User: How does this minibinder sit on its target, a pyocin knob domain-containing protein from Phocaeicola sartorii?

Target: MNNLKLYPFMFREVINDDTDLNSVTKNGIYQLIGASGNNTPIRWGILLVFGYGGYLFQILSNVSTDIVVVKLRTGNEIGFSDWKTVSLT

Starting binder: QLRRLDDDDDDDDASSRKASEARRLMQEIIEAFLKMQRFMIEIFKEMRRGSSSGGSGEDSEEEEAEDRRAWEKYARRFQSALQRLFRLLRSS

Here is the predicted structure of the unmutated complex.
């Protein structure tokens, strides 16, 4: 059990520019503050990147007090699936 | 005490039960992620304040310990549920 199991994700950085989320492949937590890049369906929120066994997940959620939207996709550096909106009910 | 067997399992299809389990695990993952989201935002705010290792020694000590426990709880639940989902999907 490494140090990352107490904090299983590394806090990376804020994405506030035209970074394409397809290029965000390092495991960790990113905060989106007015992100404007490609493949960015939620521009204000938290992006979680997590990889296991050659798969890479991106979980993206808005920061909101009334309506929460969660989107999920899988892939790798070569390509990602389309974003799927997850039902919370 | 008498126990009755509940044999209302007539989905009769292992694929259907696997899909139901995957849906359940996905819900656990999303719920844990949402619980961690507020803490993640607080961590980013703390990082913006710089290295706040000074320790005020007041209410912040108690709140910091509570936040750490909550983070560790939900992070472990998230990781466990995700690993179970990956294992389930591979077994198809």

Expert: Every structure and effect here is a prediction, with no binding measurements behind it. Two binder helices lie across the target's strands and loops. From the first, Phe33, Met40 and Phe44 cover a greasy patch including target Ile29, Ile46, Leu48 and Ile59. From the second, Trp71, Phe78, Leu82 and Phe86 reach target Phe9, Phe11, Phe50 and Tyr52.

User: What happens with arginine in place of binder Met40, tryptophan in place of Phe78 and glycine in place of Leu82?

Expert: Met40 touches target Phe11, Ile29 and Ile46, Phe78 touches Phe9 and Leu48, and Leu82 touches Phe50. The variant ranks lower than the start and has no reliable pose. Burying a charge or putting glycine in a helix could be costly.

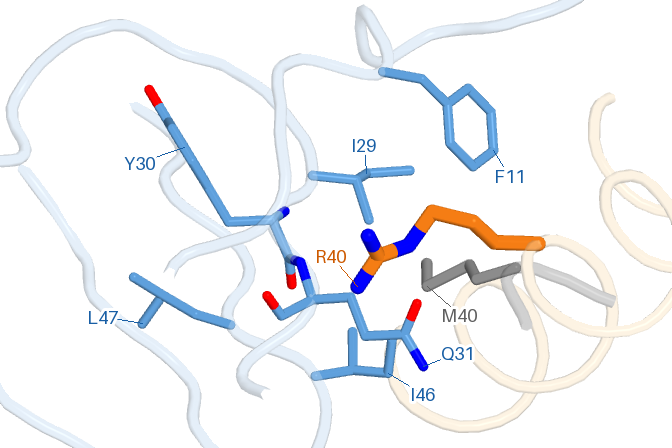
Arginine in place of Met40, overlaid on the earlier pose near target Phe11, Ile29 and Ile46, with the old side chain gray, the new orange and the target blue. Here and below, any dashes link polar atoms that lie close in one sampled model; the text counts only contacts that most of the models share.

User: And arginine in place of Gln37 and Ala75, with leucine in place of Trp71?

Expert: Gln37 hydrogen-bonds to target Ser61 and Asn62, Trp71 touches Phe9 and Phe11, and Ala75 has no lasting contact. The calculation strongly favors this variant, which becomes the working design. In a shifted pose, Arg37 keeps those partners, bonds to the backbone of target Ser64 and lies against Val63 and Val68. Leu71 retains target Phe11, while Arg75 reaches Tyr7, Pro8 and Phe9. Arginine's long stem and polar tip plausibly suit these loops, though no single change can take the credit.

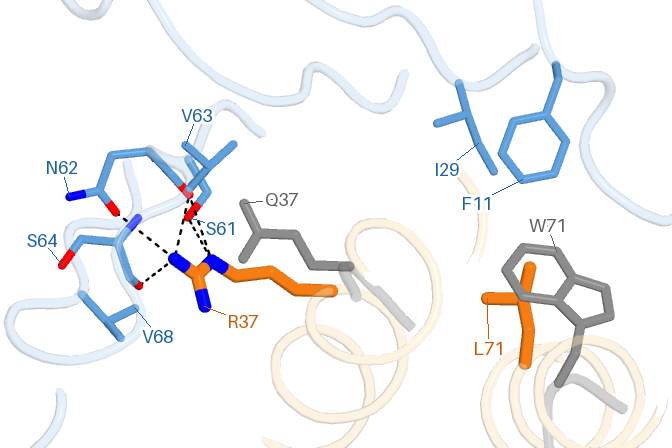
Arginine in place of Gln37 and leucine in place of Trp71, with target Phe11, Ser61, Asn62 and Ser64.

User: What about glutamate in place of Gln83 and methionine in place of Phe86?

Expert: Both touch target Tyr52, and Phe86 also meets Gly53 and Tyr55. The variant ranks about level, so it isn't kept. Glu83 moves to target Leu4 and Met86 meets Tyr52 and Phe57, apparently an even trade.

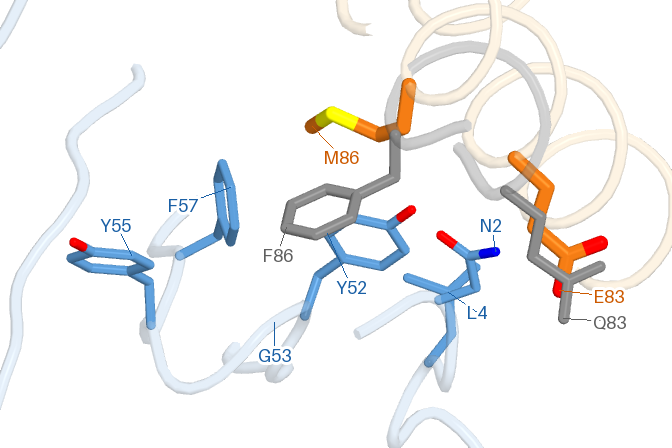
Methionine in place of Phe86 and glutamate in place of Gln83, near target Leu4, Tyr52 and Phe57.

User: Suppose glutamate in place of Gln83 comes with valine in place of Ile43?

Expert: Gln83 rests on target Tyr52, and Ile43 on Phe11. This pair is predicted to weaken binding. Glu83 only grazes target Leu4. Val43 still meets target Phe11, but neighboring contacts disappear, perhaps because valine fills less space.

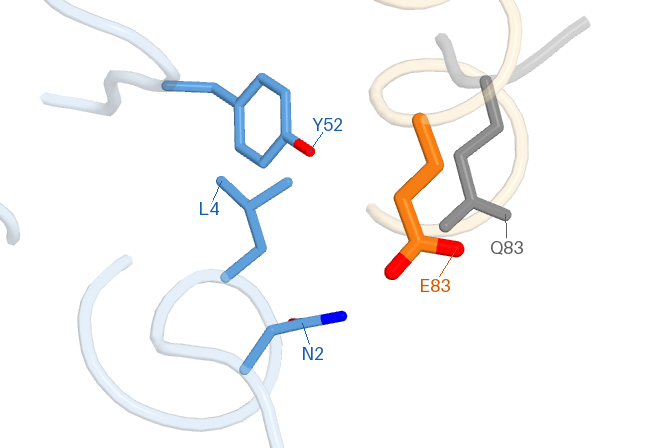
Glutamate in place of Gln83, near target Leu4 and Tyr52.

User: How about valine in place of Arg3, leucine in place of Phe33 and aspartate in place of Gln83?

Expert: Arg3 has no regular partner, Phe33 covers target Leu48, Ile59, Ser61 and Val70, and Gln83 meets Tyr52. The variant is a much poorer predicted binder, without a dependable pose. Leucine may cover that broad patch less well than a ring.

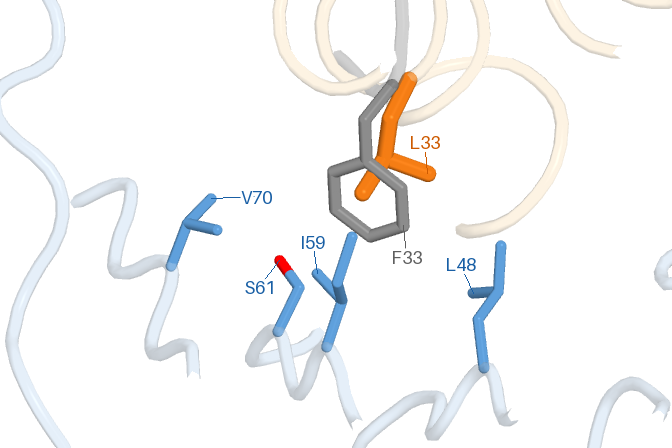
Leucine in place of Phe33, with target Leu48, Ile59, Ser61 and Val70.

User: What of asparagine in place of Ile41 and Glu72, plus valine in place of Leu71?

Expert: Ile41 contacts target Ile46 and Val63, Leu71 contacts Phe11, and Glu72 brushes Pro8. The calculation heavily disfavors these changes, and placement becomes uncertain. Asparagine probably suits the greasy surroundings of position 41 poorly.

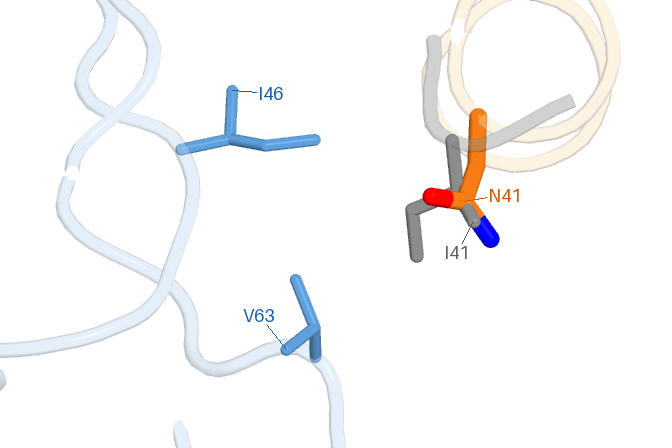
Asparagine in place of Ile41, beside target Ile46 and Val63.

User: And lysine in place of Leu2, histidine in place of Arg4 and aspartate in place of Gln83?

Expert: Of these, only Gln83 keeps a target contact, with Tyr52. The variant ranks higher and becomes the working design. Lys2 and His4 remain unengaged, while Asp83 hydrogen-bonds to target Tyr52. That bond may help, although aspartate is not isolated and did not rescue the Leu33 variant.

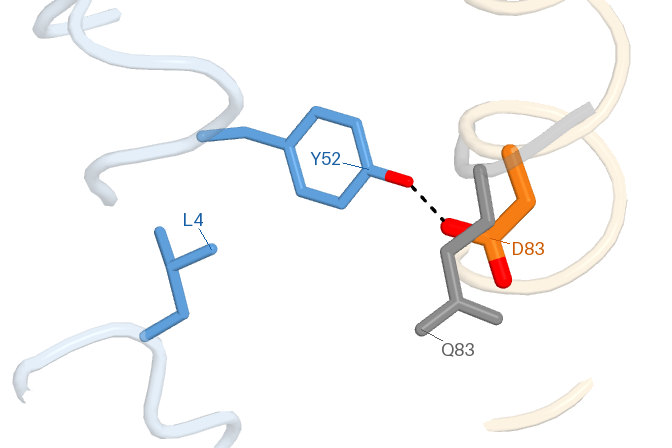
Aspartate in place of Gln83, with target Leu4 and Tyr52.

User: What does tyrosine in place of both Phe33 and Phe86 do?

Expert: Phe33 occupies its patch around target Ile59, and Phe86 now touches Tyr52, Gly53 and Phe57. The pair is predicted to stabilize the complex and is carried forward. Tyr33 preserves the ring's packing and adds a hydrogen bond to target Ser61, while Tyr86 meets Leu4 and Tyr52. A hydroxyl-bearing ring seems suited to a greasy patch bordered by serine, but either change could contribute.

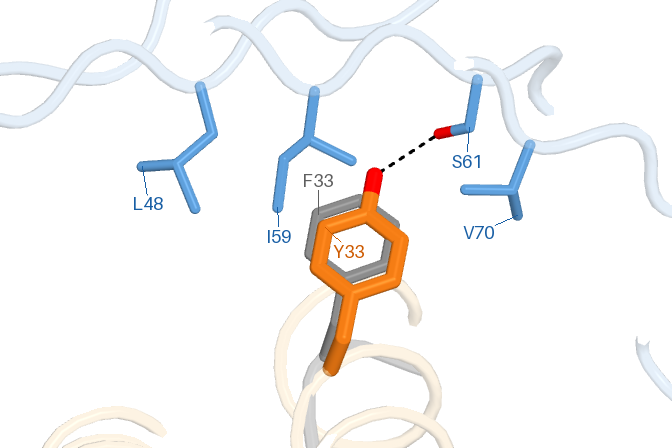
Tyrosine in place of Phe33, with target Leu48, Ile59, Ser61 and Val70.

User: How about valine in place of Arg3 with glutamate in place of Gln79?

Expert: Arg3 is unengaged, while Gln79 touches target Lys5 and hydrogen-bonds to the Leu6 backbone. The variant ranks far lower. The pose shifts, with Glu79 on target Tyr7 and Phe9 and the binder's tail along Val86 to Thr89. Binder Arg75 and Glu79 both lack their backbone bonds to target Leu6, which may outweigh the tail's gains.

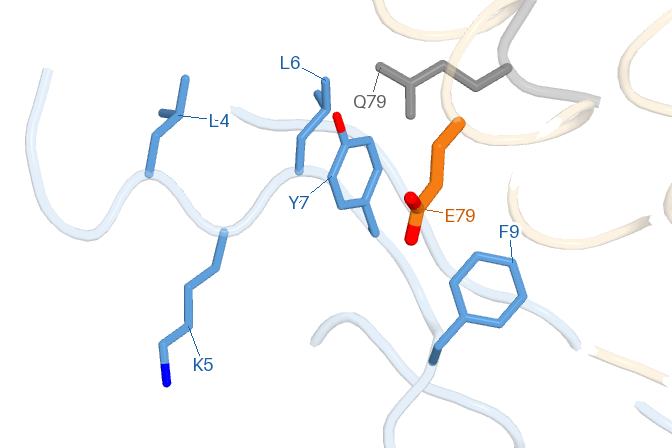
Glutamate in place of Gln79, near target Lys5, Leu6, Tyr7 and Phe9.

User: And valine in place of Arg3 with arginine in place of Lys45?

Expert: Neither original residue holds the target. The calculation disfavors the pair. Val3 skims target Val86 to Leu88 and Arg45 finds no partner. Second-helix contacts with target Leu6 and Tyr7 fade, but the cause is unclear.

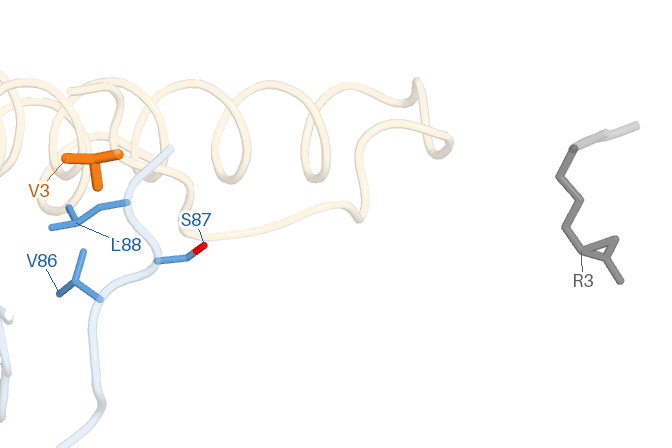
Valine in place of Arg3, near target Val86, Ser87 and Leu88, with the old binder overlaid on the new pose.

User: What if valine in place of Arg3 accompanies leucine in place of Arg90?

Expert: Both arginines lack stable target contacts. The changes are predicted to weaken binding greatly. Leu90 stays unengaged, and the pose shifts as the tail pairs with target Ser87 and Thr89. Binder Tyr33 loses target Val70, suggesting that tail attachment comes at the main interface's expense.

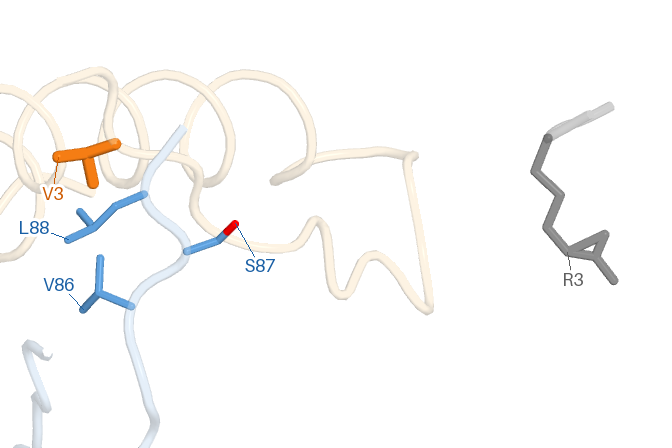
Valine in place of Arg3, beside target Val86 to Leu88, with the old binder superposed on the new pose.

User: What about leucine in place of Tyr33 and methionine in place of Tyr86?

Expert: Tyr33 covers its patch and bonds to target Ser61, while Tyr86 touches Leu4 and Tyr52. This is a far poorer predicted binder, with no trustworthy pose. Methionine at 86 was tolerated in an earlier pairing, so suspicion falls on Leu33.

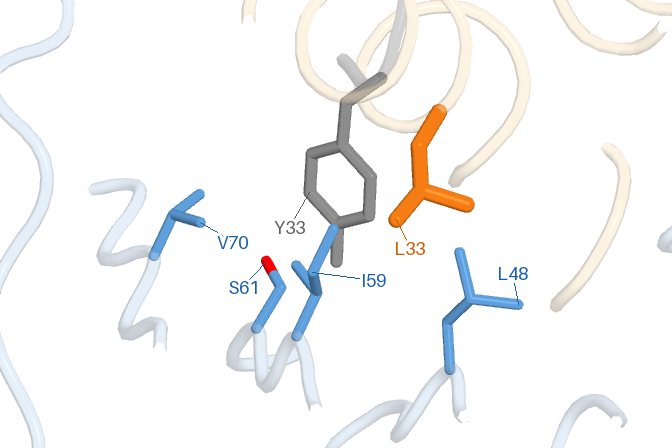
Leucine in place of Tyr33, among target Leu48, Ile59, Ser61 and Val70.

User: And asparagine in place of Gln1, arginine in place of Lys45 and phenylalanine in place of Leu85?

Expert: None has a consistent target partner. Predicted binding is essentially unchanged, and the working design stays. The replacements find no partners either, which likely explains the tie.

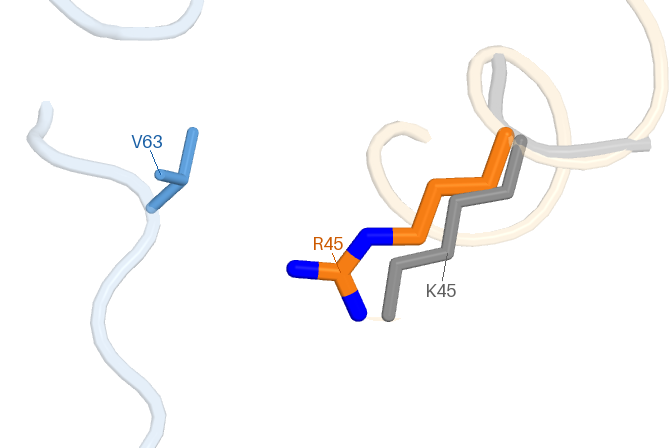
Arginine in place of Lys45, with target Val63.

User: How does aspartate fare in place of both Tyr33 and Glu72?

Expert: Tyr33 spans target Leu48, Ile59, Ser61 and Val70, whereas Glu72 just grazes Pro8. The variant is predicted to destabilize the complex severely, and no clear pose emerges. A short, charged side chain is probably a poor cover for that mostly nonpolar patch.

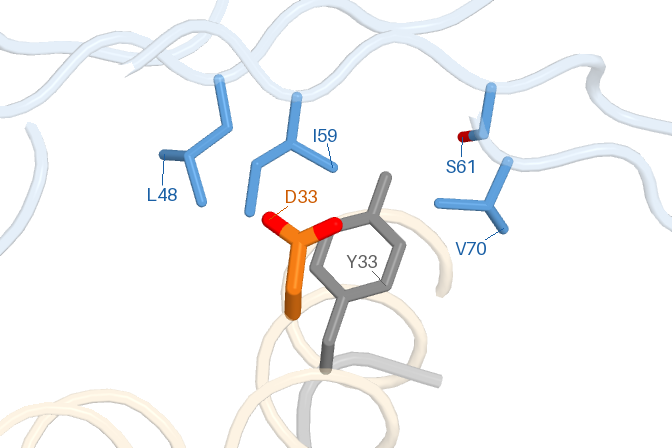
Aspartate in place of Tyr33, overlaid on the earlier pose near target Leu48, Ile59, Ser61 and Val70.

User: What of leucine in place of Tyr33 and Arg90, with glutamate in place of Arg84?

Expert: Only Tyr33 holds the target, at the patch beside Ser61. The variant ranks much lower and cannot be placed reliably. Leucine at 33 has now lost the pose in different combinations, pointing to the missing ring.

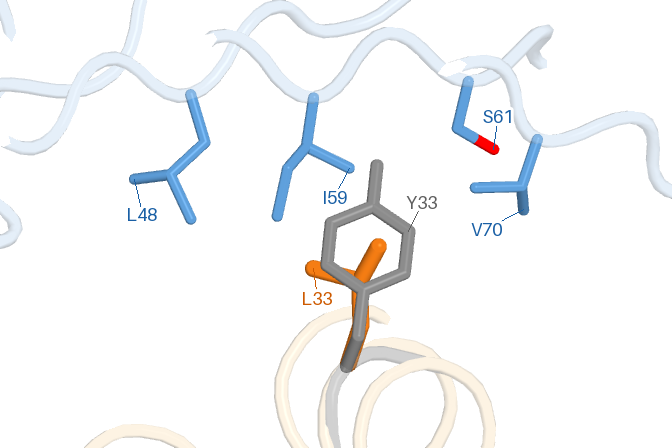
Leucine in place of Tyr33, facing target Leu48, Ile59, Ser61 and Val70.

User: And proline in place of Phe44 with phenylalanine in place of Tyr86?

Expert: Phe44 touches target Phe11, Ile29, Tyr30, Gln31 and Ile46, and Tyr86 touches Leu4 and Tyr52. The calculation strongly disfavors the pair, leaving the pose unresolved. Earlier designs carried Phe86, so proline is the likelier cause, removing a large ring and disrupting the helix.

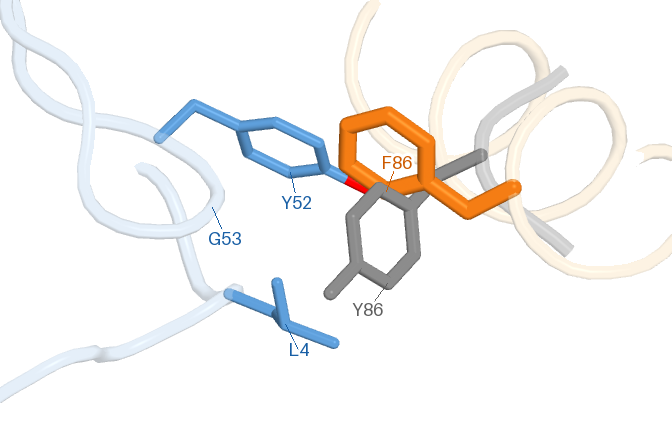
Phenylalanine in place of Tyr86, overlaid on the earlier pose by target Leu4, Tyr52 and Gly53.

User: How about valine in place of Arg75 and tryptophan in place of Leu82 and Tyr86?

Expert: Arg75 bonds to the target's Leu6 backbone and lies on Tyr7 and Phe9, while the other two meet Tyr52. Binding is predicted to weaken sharply. Val75 touches target Pro8 and Phe9 without that bond. Both tryptophans meet target Tyr52, and Trp82 adds Phe50 and Phe57, but binder Met40 and Phe44 lose contacts. The extra bulk may unseat the first helix.

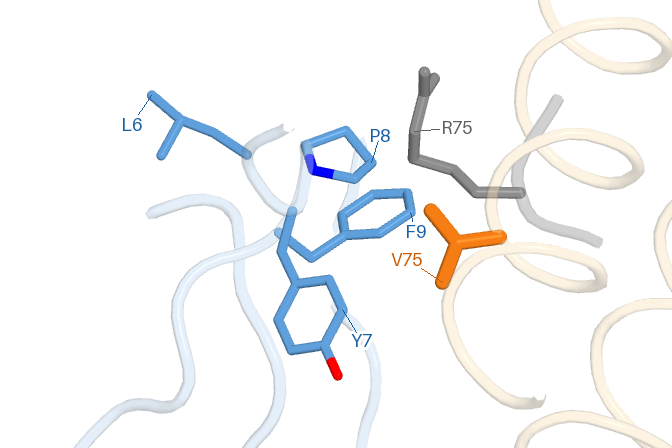
Valine in place of Arg75, along target Leu6, Tyr7, Pro8 and Phe9.

User: What about tryptophan in place of Tyr33, leucine in place of Phe44 and phenylalanine in place of Glu72?

Expert: Tyr33 and Phe44 cover the patches around target Ile59 and Ile29 respectively, and Glu72 brushes Pro8. The variant ranks far lower, with no settled pose. Tryptophan may be too large and leucine too small, though their effects cannot be separated.

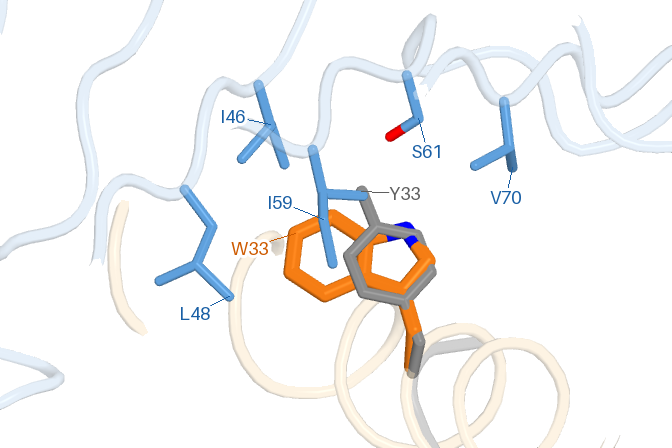
Tryptophan in place of Tyr33, with target Ile46, Leu48, Ile59, Ser61 and Val70.

User: And methionine in place of Tyr33 with threonine in place of Arg38?

Expert: Tyr33 contacts target Leu48, Ile59, Ser61 and Val70, while Arg38 has no steady partner. This is a much poorer predicted binder. Thr38 stays unengaged, and Met33 keeps target Ile59 and Val70 but loses Leu48 and Ser61. Greasiness alone seems insufficient here.

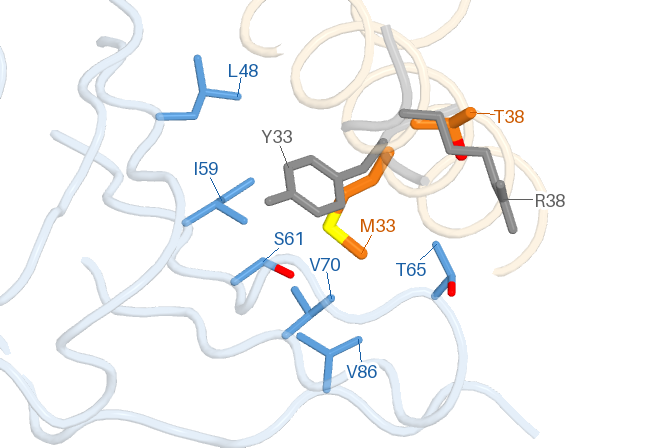
Methionine in place of Tyr33 and threonine in place of Arg38, near target Leu48, Ile59, Ser61 and Val70.

User: Which design comes out best overall?

Expert: The working design, carrying Lys2, His4, Tyr33, Arg37, Leu71, Arg75, Asp83 and Tyr86, ranks far above the start and has a confidently predicted interface.

Final binder: QKRHLDDDDDDDDASSRKASEARRLMQEIIEAYLKMRRFMIEIFKEMRRGSSSGGSGEDSEEEEAEDRRALEKYRRRFQSALDRLYRLLRSS

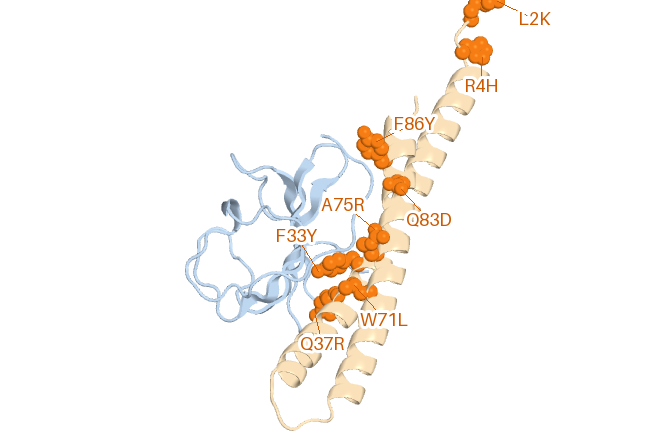
The final complex, with the target pale blue, the binder pale orange and side chains that differ from the start as orange spheres.

User: So what does this target want from a binder?

Expert: The predictions favor a nonpolar core with hydrogen bonds around its edge, though the changes came in groups, so individual roles are inferred. Binder position 33 prefers a six-membered aromatic ring, with tyrosine also bonding to target Ser61. Binder Met40, Ile41, Ile43, Phe44 and Leu71 supply greasy side chains around target Phe11, Ile29 and Ile46, and Phe78 covers target Leu6 and Phe50.

At the edges, the predictions favor arginine at 37 for the target's Ser61 to Ser64 stretch, Arg75 and Gln79 as donors to the target's Leu6 backbone, and Leu82, Asp83 and Tyr86 around target Tyr52. They argue against charged, polar or smaller residues in the core, proline or glycine at helical contacts, added tryptophan bulk, and valine at 3, whose tail contacts never accompany a higher rank.